# Nanobody designs against an X8 domain-containing protein

The target is an X8 domain-containing protein from the 50 kb inversion clade.

Target sequence: MAKSTSSLVFLFIFPLLLSCNNLGRNVKFAYGLEAQKSWCVAKPSSSDSTLENNIQYACSILGDCKMIQPGGSCFDPNNLLNHASVVMNQYYAFSGGNGWNCYFAGSGLIAVSDPSYDNCKYA

Starting nanobody, numbered sequentially along the chain: QVQLVESGGGLVQAGGSLRLSCAASGSLSSFDVVGWYRQAPGKERELVAAINIGSGKTYYADSVKGRFTISRDNAKNTVYLQMNSLKPEDTAVYYCAAPERYVPKLYWGQGTQVTVSS

Predicted starting complex, target first:
């Protein structure tokens, strides 16, 4: 879970790229093969009706969509692409982050960079 | 096609408990998420609780947090909702549902009535 109160994140979170976690005799790891965290966002080309349906669907599954309502941390910018991306990712993360969890009838896009901004934290 | 069948509803007095079951006709592990929902007369259906079948991670609506517990038994292909400290406002038809993997659609059970009297 990426948690940050700042939109700027230093790479200090990745000490594993060039160093061993606890260089004990029995510690084993594989450089560069660690599972990469990913997020689900809506494709920019998605129609408004698709985005609205995705919002309704994702919110109906988890029900915690207050963050995309007025006053919520992810409400601004107030557009469907932003709102759909937030809640599609909430579903994606809760469901285990499998590729099919981001399909959304072809409207989902896997991101490998944390799309969080300001106070809007993607799960 | 996998079917979901709810059971365990009934009439209970306020402060009482009920345990709902959601039995899958096939393997429960074929689902990513199963949720419990409820619909009171004249109201929209609302999510109550959800569980990731693989990890066991849970989600609860604020209105039931601390009173309801969702769980699963993969060997029995069943998801449970333990409802404690029941209130009259918990009166509703309770449904279990699971998301379709490739299209934004839910598979619904037939529902089980829960009635909480004073």
């Amino acid at each position: 879970m990426a948690k940050s109160t700042s939109s700027l994140v230093f790479l200090f979170i990745f000490p594993l790229l060039l160093s061993c976690n606890n260089l004990g005799r029995n510690v084993k790891f594989a450089y560069g093969l660690e599972a990469q965290k990913s997020w689900c966002v809506a494709k920019p080309s998605s129609s408004d009706s698709t985005l609205e349906n995705n919002i309704q669907y994702a919110c109906s599954i988890l029900g915690d969509c207050k963050m995309i309502q007025p006053g919520g941390s992810c409400f601004d910018p107030n557009n469907l692409l932003n709102h759909a991306s937030v809640v599609m990712n909430q579903y994606y993360a809760f469901s285990g982050g499998n590729g099919w969890n981001c399909y959304f009838a072809g409207s989902g896009l896997i991101a490998v960079s944390d799309p969080s901004y300001d106070n809007c934290k993607y799960a | 096609q996998v079917q979901l069948v709810e059971s365990g509803g009934g009439l209970v007095q306020a402060g009482g408990s009920l345990r709902l079951s959601c039995a899958a006709s096939g393997s429960l592990s074929s689902f990513d998420v199963v949720g419990w929902y409820r619909q009171a007369p004249g109201k929209e259906r609302e999510l109550v609780a959800a569980i990731n079948i693989g990890s066991g991670k849970t989600y609860y609506a604020d209105s039931v947090k601390g009173r309801f517990t969702i769980s699963r038994d993969n060997a029995k292909n069943t998801v449970y909702l333990q409802m404690n400290s029941l209130k009259p406002e918990d009166t509703a038809v309770y449904y279990c549902a699971a998301p379709e993997r490739y299209v934004p659609k839910l598979y619904w059970g037939q529902g089980t009535q829960v009635t909480v009297s004073s």

All structures and binding effects described here are inferred by computation, not observed in experiments.

## CDR3 and the neighboring loops

The first design makes the change L106V in CDR3, where the binder's leucine packs against the target's Y57 and I61. L106V likely leaves complex formation unaffected. The valine keeps I61 and loses Y57, while the binder's framework residue Y37 trades its contacts with S60 for packing on I61. These shifts may roughly cancel, and the starting sequence remains the baseline.

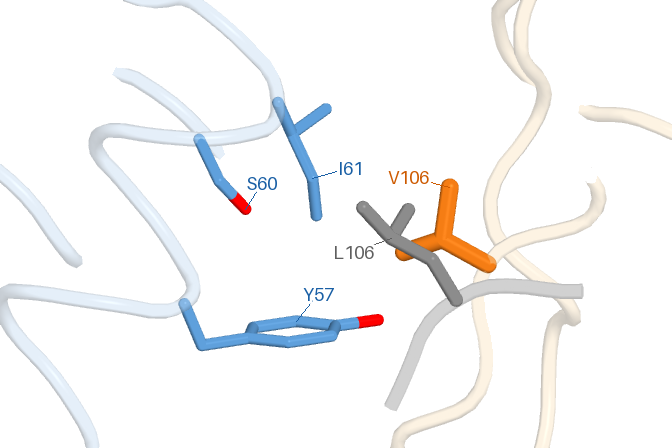
L106V beside the target's Y57, S60 and I61, with the old side chain in gray, the new one in orange and target residues in blue. Only one of the repeated predictions is pictured each time, with dashes for its possible hydrogen bonds; a bond that most other predictions lack is treated as absent in the text.

Next is S55N/Y102G/K105Y. The binder's S55 has no consistent partner and K105 only grazes the target's Y57, but Y102 packs on W100 and Y103 and forms a backbone hydrogen bond with A105. This variant is predicted to bind much more weakly than the baseline. It has no reliably modelled placement on the target. Replacing an aromatic ring with flexible glycine is a plausible cause, though the changes are not tested separately.

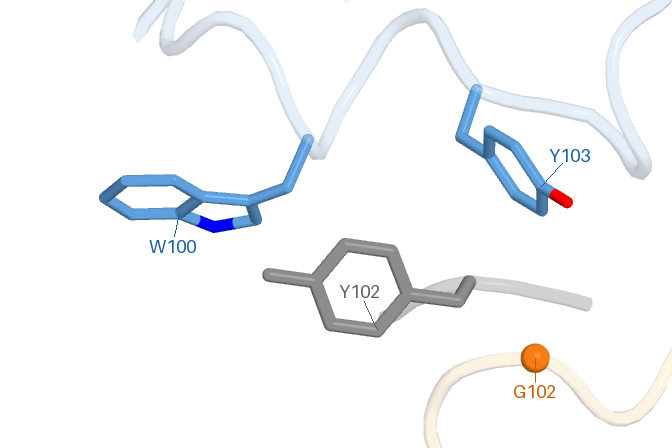
Y102G with the target's W100 and Y103.

D32T/N52F/P99V alters all the CDRs. The binder's D32 hydrogen-bonds to the target's W100 and N101, N52 bonds to the backbone of F94 and S95, and P99 rests on Y57, I61 and Y91. The combination is likely a major setback. No dependable complex emerges. Phenylalanine cannot make asparagine's side-chain hydrogen bonds and threonine lacks aspartate's charge, but no single change can be blamed.

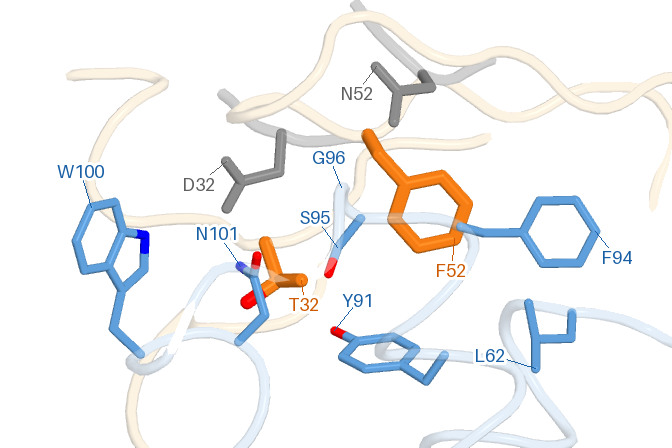
N52F and D32T near the target's Y91, F94, S95, W100 and N101.

## CDR3 along the target's Y57 helix

P99A changes only the proline that lies against the target's Y57, I61 and Y91. For this variant, the predicted strength of binding grows greatly. Alanine keeps the same partners, while the binder's D32 exchanges its hydrogen bond to W100 for bonding and packing with Y91. Removing the proline ring may give the loop room and freedom to settle against this hydrophobic patch. P99A enters the baseline.

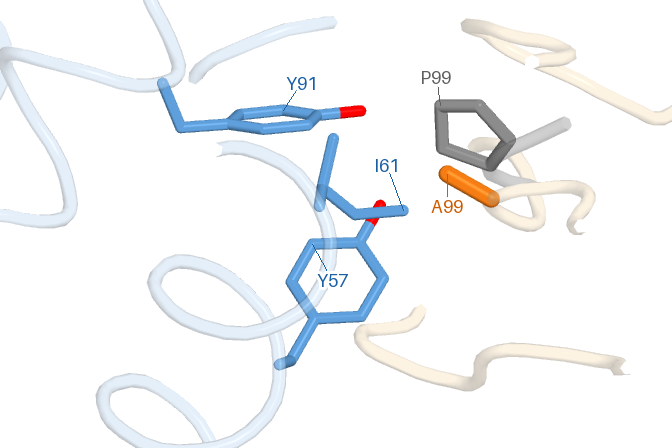
P99A with the target's Y57, I61 and Y91.

P104M/L106V follows. In the baseline, the binder's P104 packs on the target's Y57 and F104 and makes a backbone hydrogen bond to N53, while L106 touches S60 and I61. There is reason to expect that the pair makes binding stronger. Methionine keeps Y57 and F104 and reaches N54, and valine touches Y57, S60 and I61, although the binder's Y102 loses its packing on W100 and Y103.

A long, flexible, nonpolar side chain plausibly suits this aromatic surface. The earlier neutral result for L106V points toward methionine, but it came from another baseline, so the credit stays shared. Both changes are carried forward.

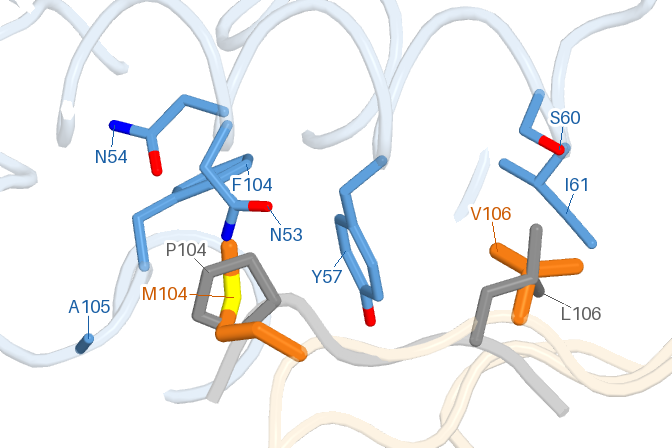
P104M and L106V with the target's N53, N54, Y57, S60, I61 and F104.

## Around the target's F94 and F104

Y59L replaces a CDR2 tyrosine that packs on the target's F94. The change likely disfavors complex formation. Leucine still touches F94, but the binder's L47 moves from F94 to L62, and D32 loses its packing on Y91. The smaller side chain may support the surrounding contacts less well in this setting, and the baseline keeps tyrosine.

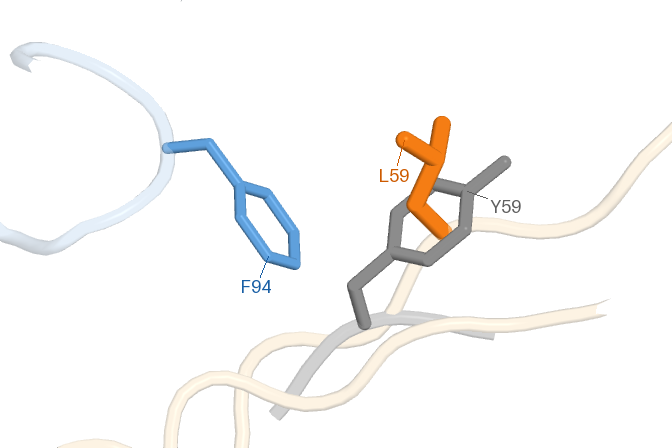
Y59L with the target's F94.

In N52Y/V106I, the binder gives up an asparagine that bonds to the target's F94 backbone and packs on S95, and a valine that touches Y57, S60 and I61. The variant is expected to show far weaker binding than the baseline. The nanobody shifts on the target. Tyrosine packs on I61, F94 and S95 without the hydrogen bond, isoleucine retains only I61, and the binder's V33 loses F94 and S95. The added bulk may push the binder out of register.

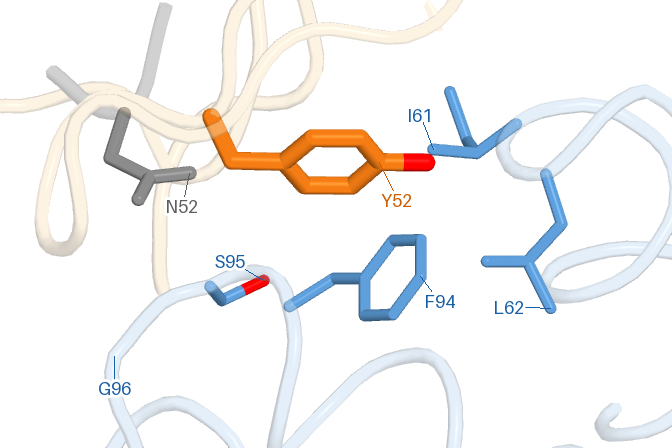
N52Y with the target's I61, F94 and S95.

M104Q changes the binder's methionine lying on the target's N54, Y57 and F104. It is likely a large step backward. Glutamine keeps Y57 and F104 and hydrogen-bonds to the backbone of N101 and F104, but it loses N54, and the binder's N52 loses its bond to F94. The two side chains are similar in length, so polarity is the probable problem: the new bonds may not repay the cost of taking an amide out of water and placing it against aromatic rings.

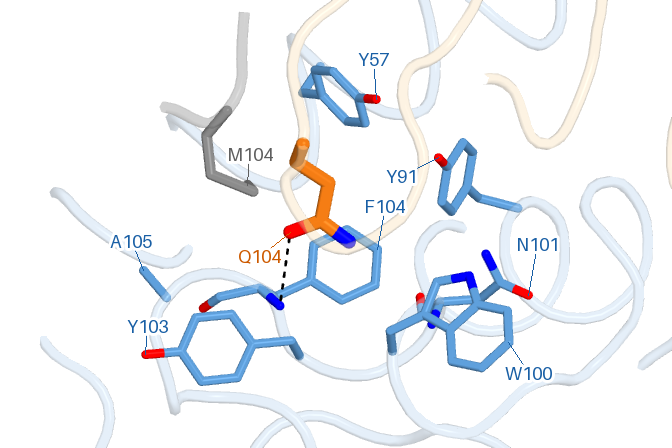
M104Q with the target's Y57, N101 and F104.

A50E/N52D/Y59F reworks CDR2, where the binder's A50 and Y59 pack on the target's F94 and N52 bonds to its backbone. Predicted binding strength shrinks sharply. The model finds no convincing pose. Possibly a glutamate is poorly accommodated against the phenyl ring, or aspartate fails to replace asparagine as a hydrogen-bond donor, but these effects cannot be separated.

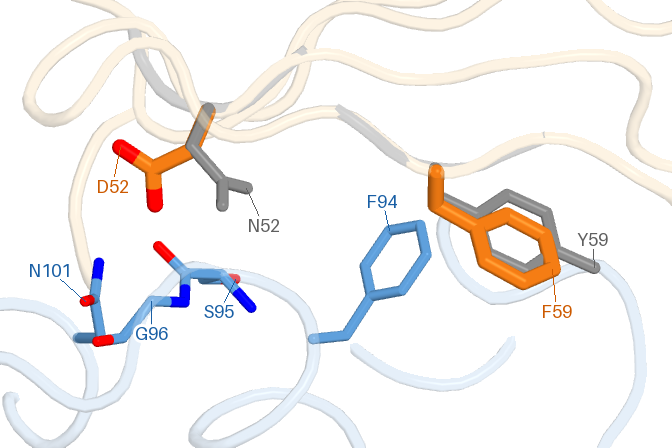
N52D and Y59F laid onto the baseline pose, near the target's F94, S95, G96 and N101.

## CDR1 and CDR3 near the target's Y91 and I61

The next design is D32R/R101H/M104S. The binder's D32 hydrogen-bonds to the target's Y91 and N101, R101 packs on W100, and M104 covers N54, Y57 and F104. These changes are expected to make binding much weaker. With no trustworthy pose, the explanation rests on chemistry: arginine reverses the charge at 32, and serine removes most of the nonpolar surface at 104.

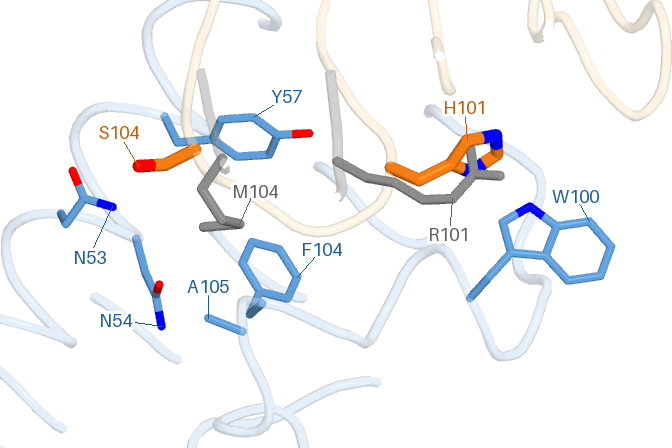
M104S and R101H laid onto the baseline pose, near the target's N54, Y57, W100 and F104.

D32Y/V33S/E100T replaces the same aspartate along with the binder's V33, which packs on the target's I61, F94 and S95, and E100, which only brushes Y57. Together they likely disfavor complex formation strongly. Again the binder's position is uncertain. Every design that replaces D32 fares badly, which hints that it matters, but each carries other changes, here including the loss of a hydrophobic valine.

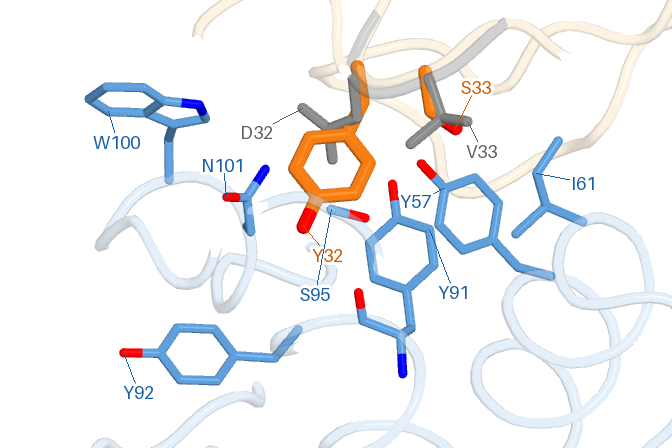
D32Y and V33S laid onto the baseline pose, near the target's I61, Y91, S95 and N101.

V106I is now tested alone, at the binder's valine touching the target's Y57, S60 and I61. This variant is predicted to bind more weakly than the baseline. Isoleucine loses S60, the binder's V33 loses I61, and A99 loses Y57. Since leucine and valine performed alike earlier, shape may matter more than size, with isoleucine's extra methyl group sitting awkwardly against the helix. Valine stays.

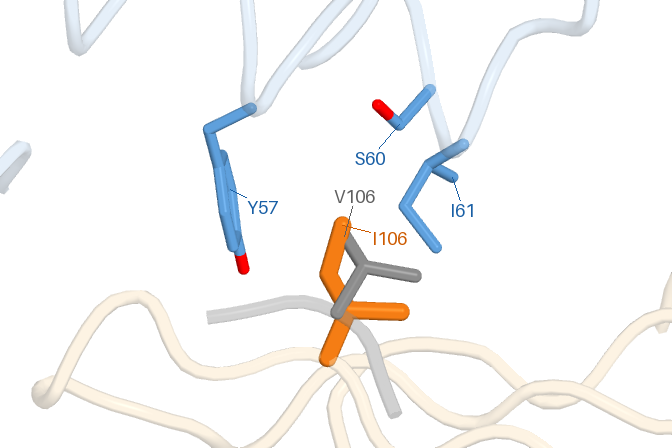
V106I with the target's Y57, S60 and I61.

## Binder positions 52, 59 and 100

N52E/Y59L/E100D changes the binder's N52, bonded to the target's F94 backbone and touching S95, Y59, packed on F94, and E100, in marginal contact with Y57. The set is likely an improvement. Glutamate at 52 keeps S95 and extends to W100 and N101, packing on and hydrogen-bonding to both. L59 stays on F94, and D100 still hardly meets Y57.

Glutamate's reach to new hydrogen-bond donors is an attractive explanation, especially as Y59L alone was predicted to weaken binding, but the changes are not isolated here. All three join the baseline.

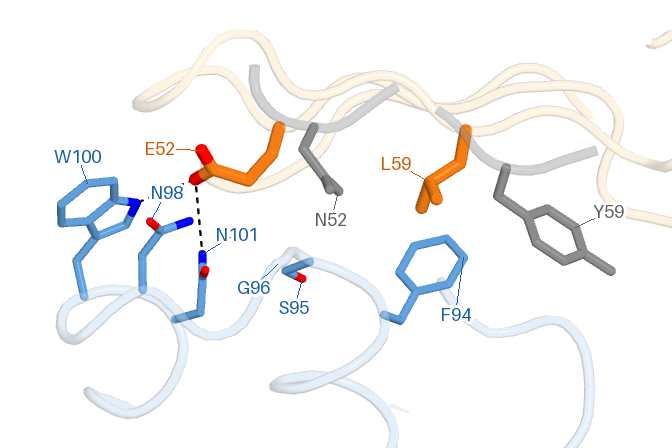
N52E and Y59L with the target's F94, S95, W100 and N101.

D100H replaces the binder's aspartate at the fringe of the target's Y57. The modelled strength of binding falls steeply. Histidine gains a backbone hydrogen bond to Y57, yet the binder's E52 loses W100 and V33 loses Y91. The local contacts do not explain so large a drop, and an indirect effect of charge or loop shape is possible. Aspartate is retained.

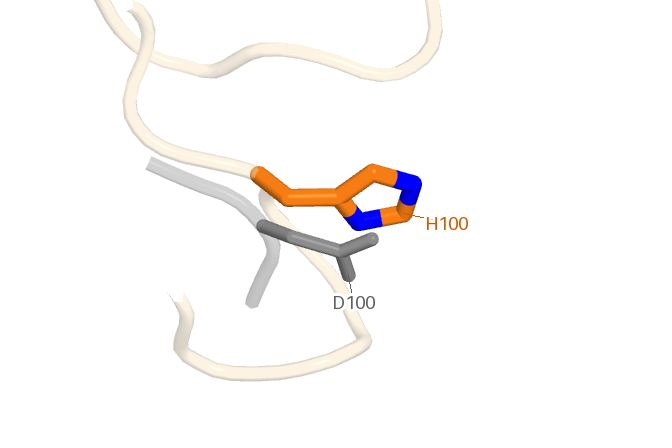
D100H, with no target residue close enough to be drawn.

E52Y replaces the binder's glutamate, which touches the target's S95 and bonds to W100 and N101. There is reason to expect that this makes binding far weaker. Tyrosine packs on F94, S95 and G96 and bonds to the F94 backbone, but no longer engages W100 or N101. This supports a role for glutamate's particular hydrogen bonds and agrees with the poor results of the other designs with an aromatic residue at 52. Glutamate stays.

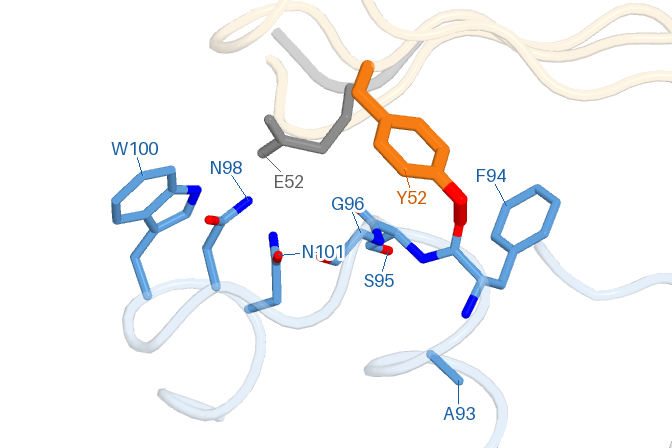
E52Y with the target's F94, S95, G96, W100 and N101.

## What the target wants from a binder

The best design carries N52E/Y59L/P99A/E100D/P104M/L106V. Its interface is modelled with confidence, and it is predicted to bind far better than the starting nanobody.

Final sequence: QVQLVESGGGLVQAGGSLRLSCAASGSLSSFDVVGWYRQAPGKERELVAAIEIGSGKTLYADSVKGRFTISRDNAKNTVYLQMNSLKPEDTAVYYCAAADRYVMKVYWGQGTQVTVSS

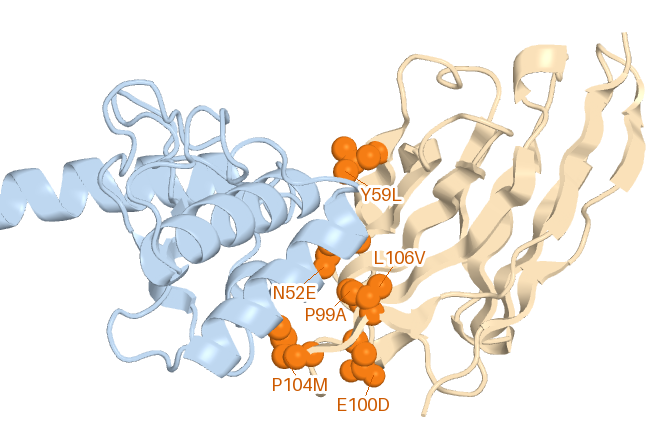
The final complex, with the target in pale blue, the binder in pale orange and side chains that differ from the start as orange spheres.

The predictions favor nonpolar CDR3 side chains around the target's Y57, I61 and F104: a small alanine at binder position 99, a flexible methionine at 104 and valine at 106. The binder's V33 and Y37 also pack on I61, while L47, A50 and L59 cover the target's F94, although leucine at 59 succeeds only alongside other changes. Beside this packing, the predictions favor acidic hydrogen-bond acceptors, with the binder's D32 engaging the target's Y91 and N101 and E52 engaging W100 and N101.

They disfavor proline at binder position 99, aromatic bulk at 52, polar side chains at 104, isoleucine at 106 and histidine in place of aspartate at 100. A new hydrogen bond is not enough on its own, since several variants gain one, disturb contacts elsewhere and are predicted to bind much more weakly.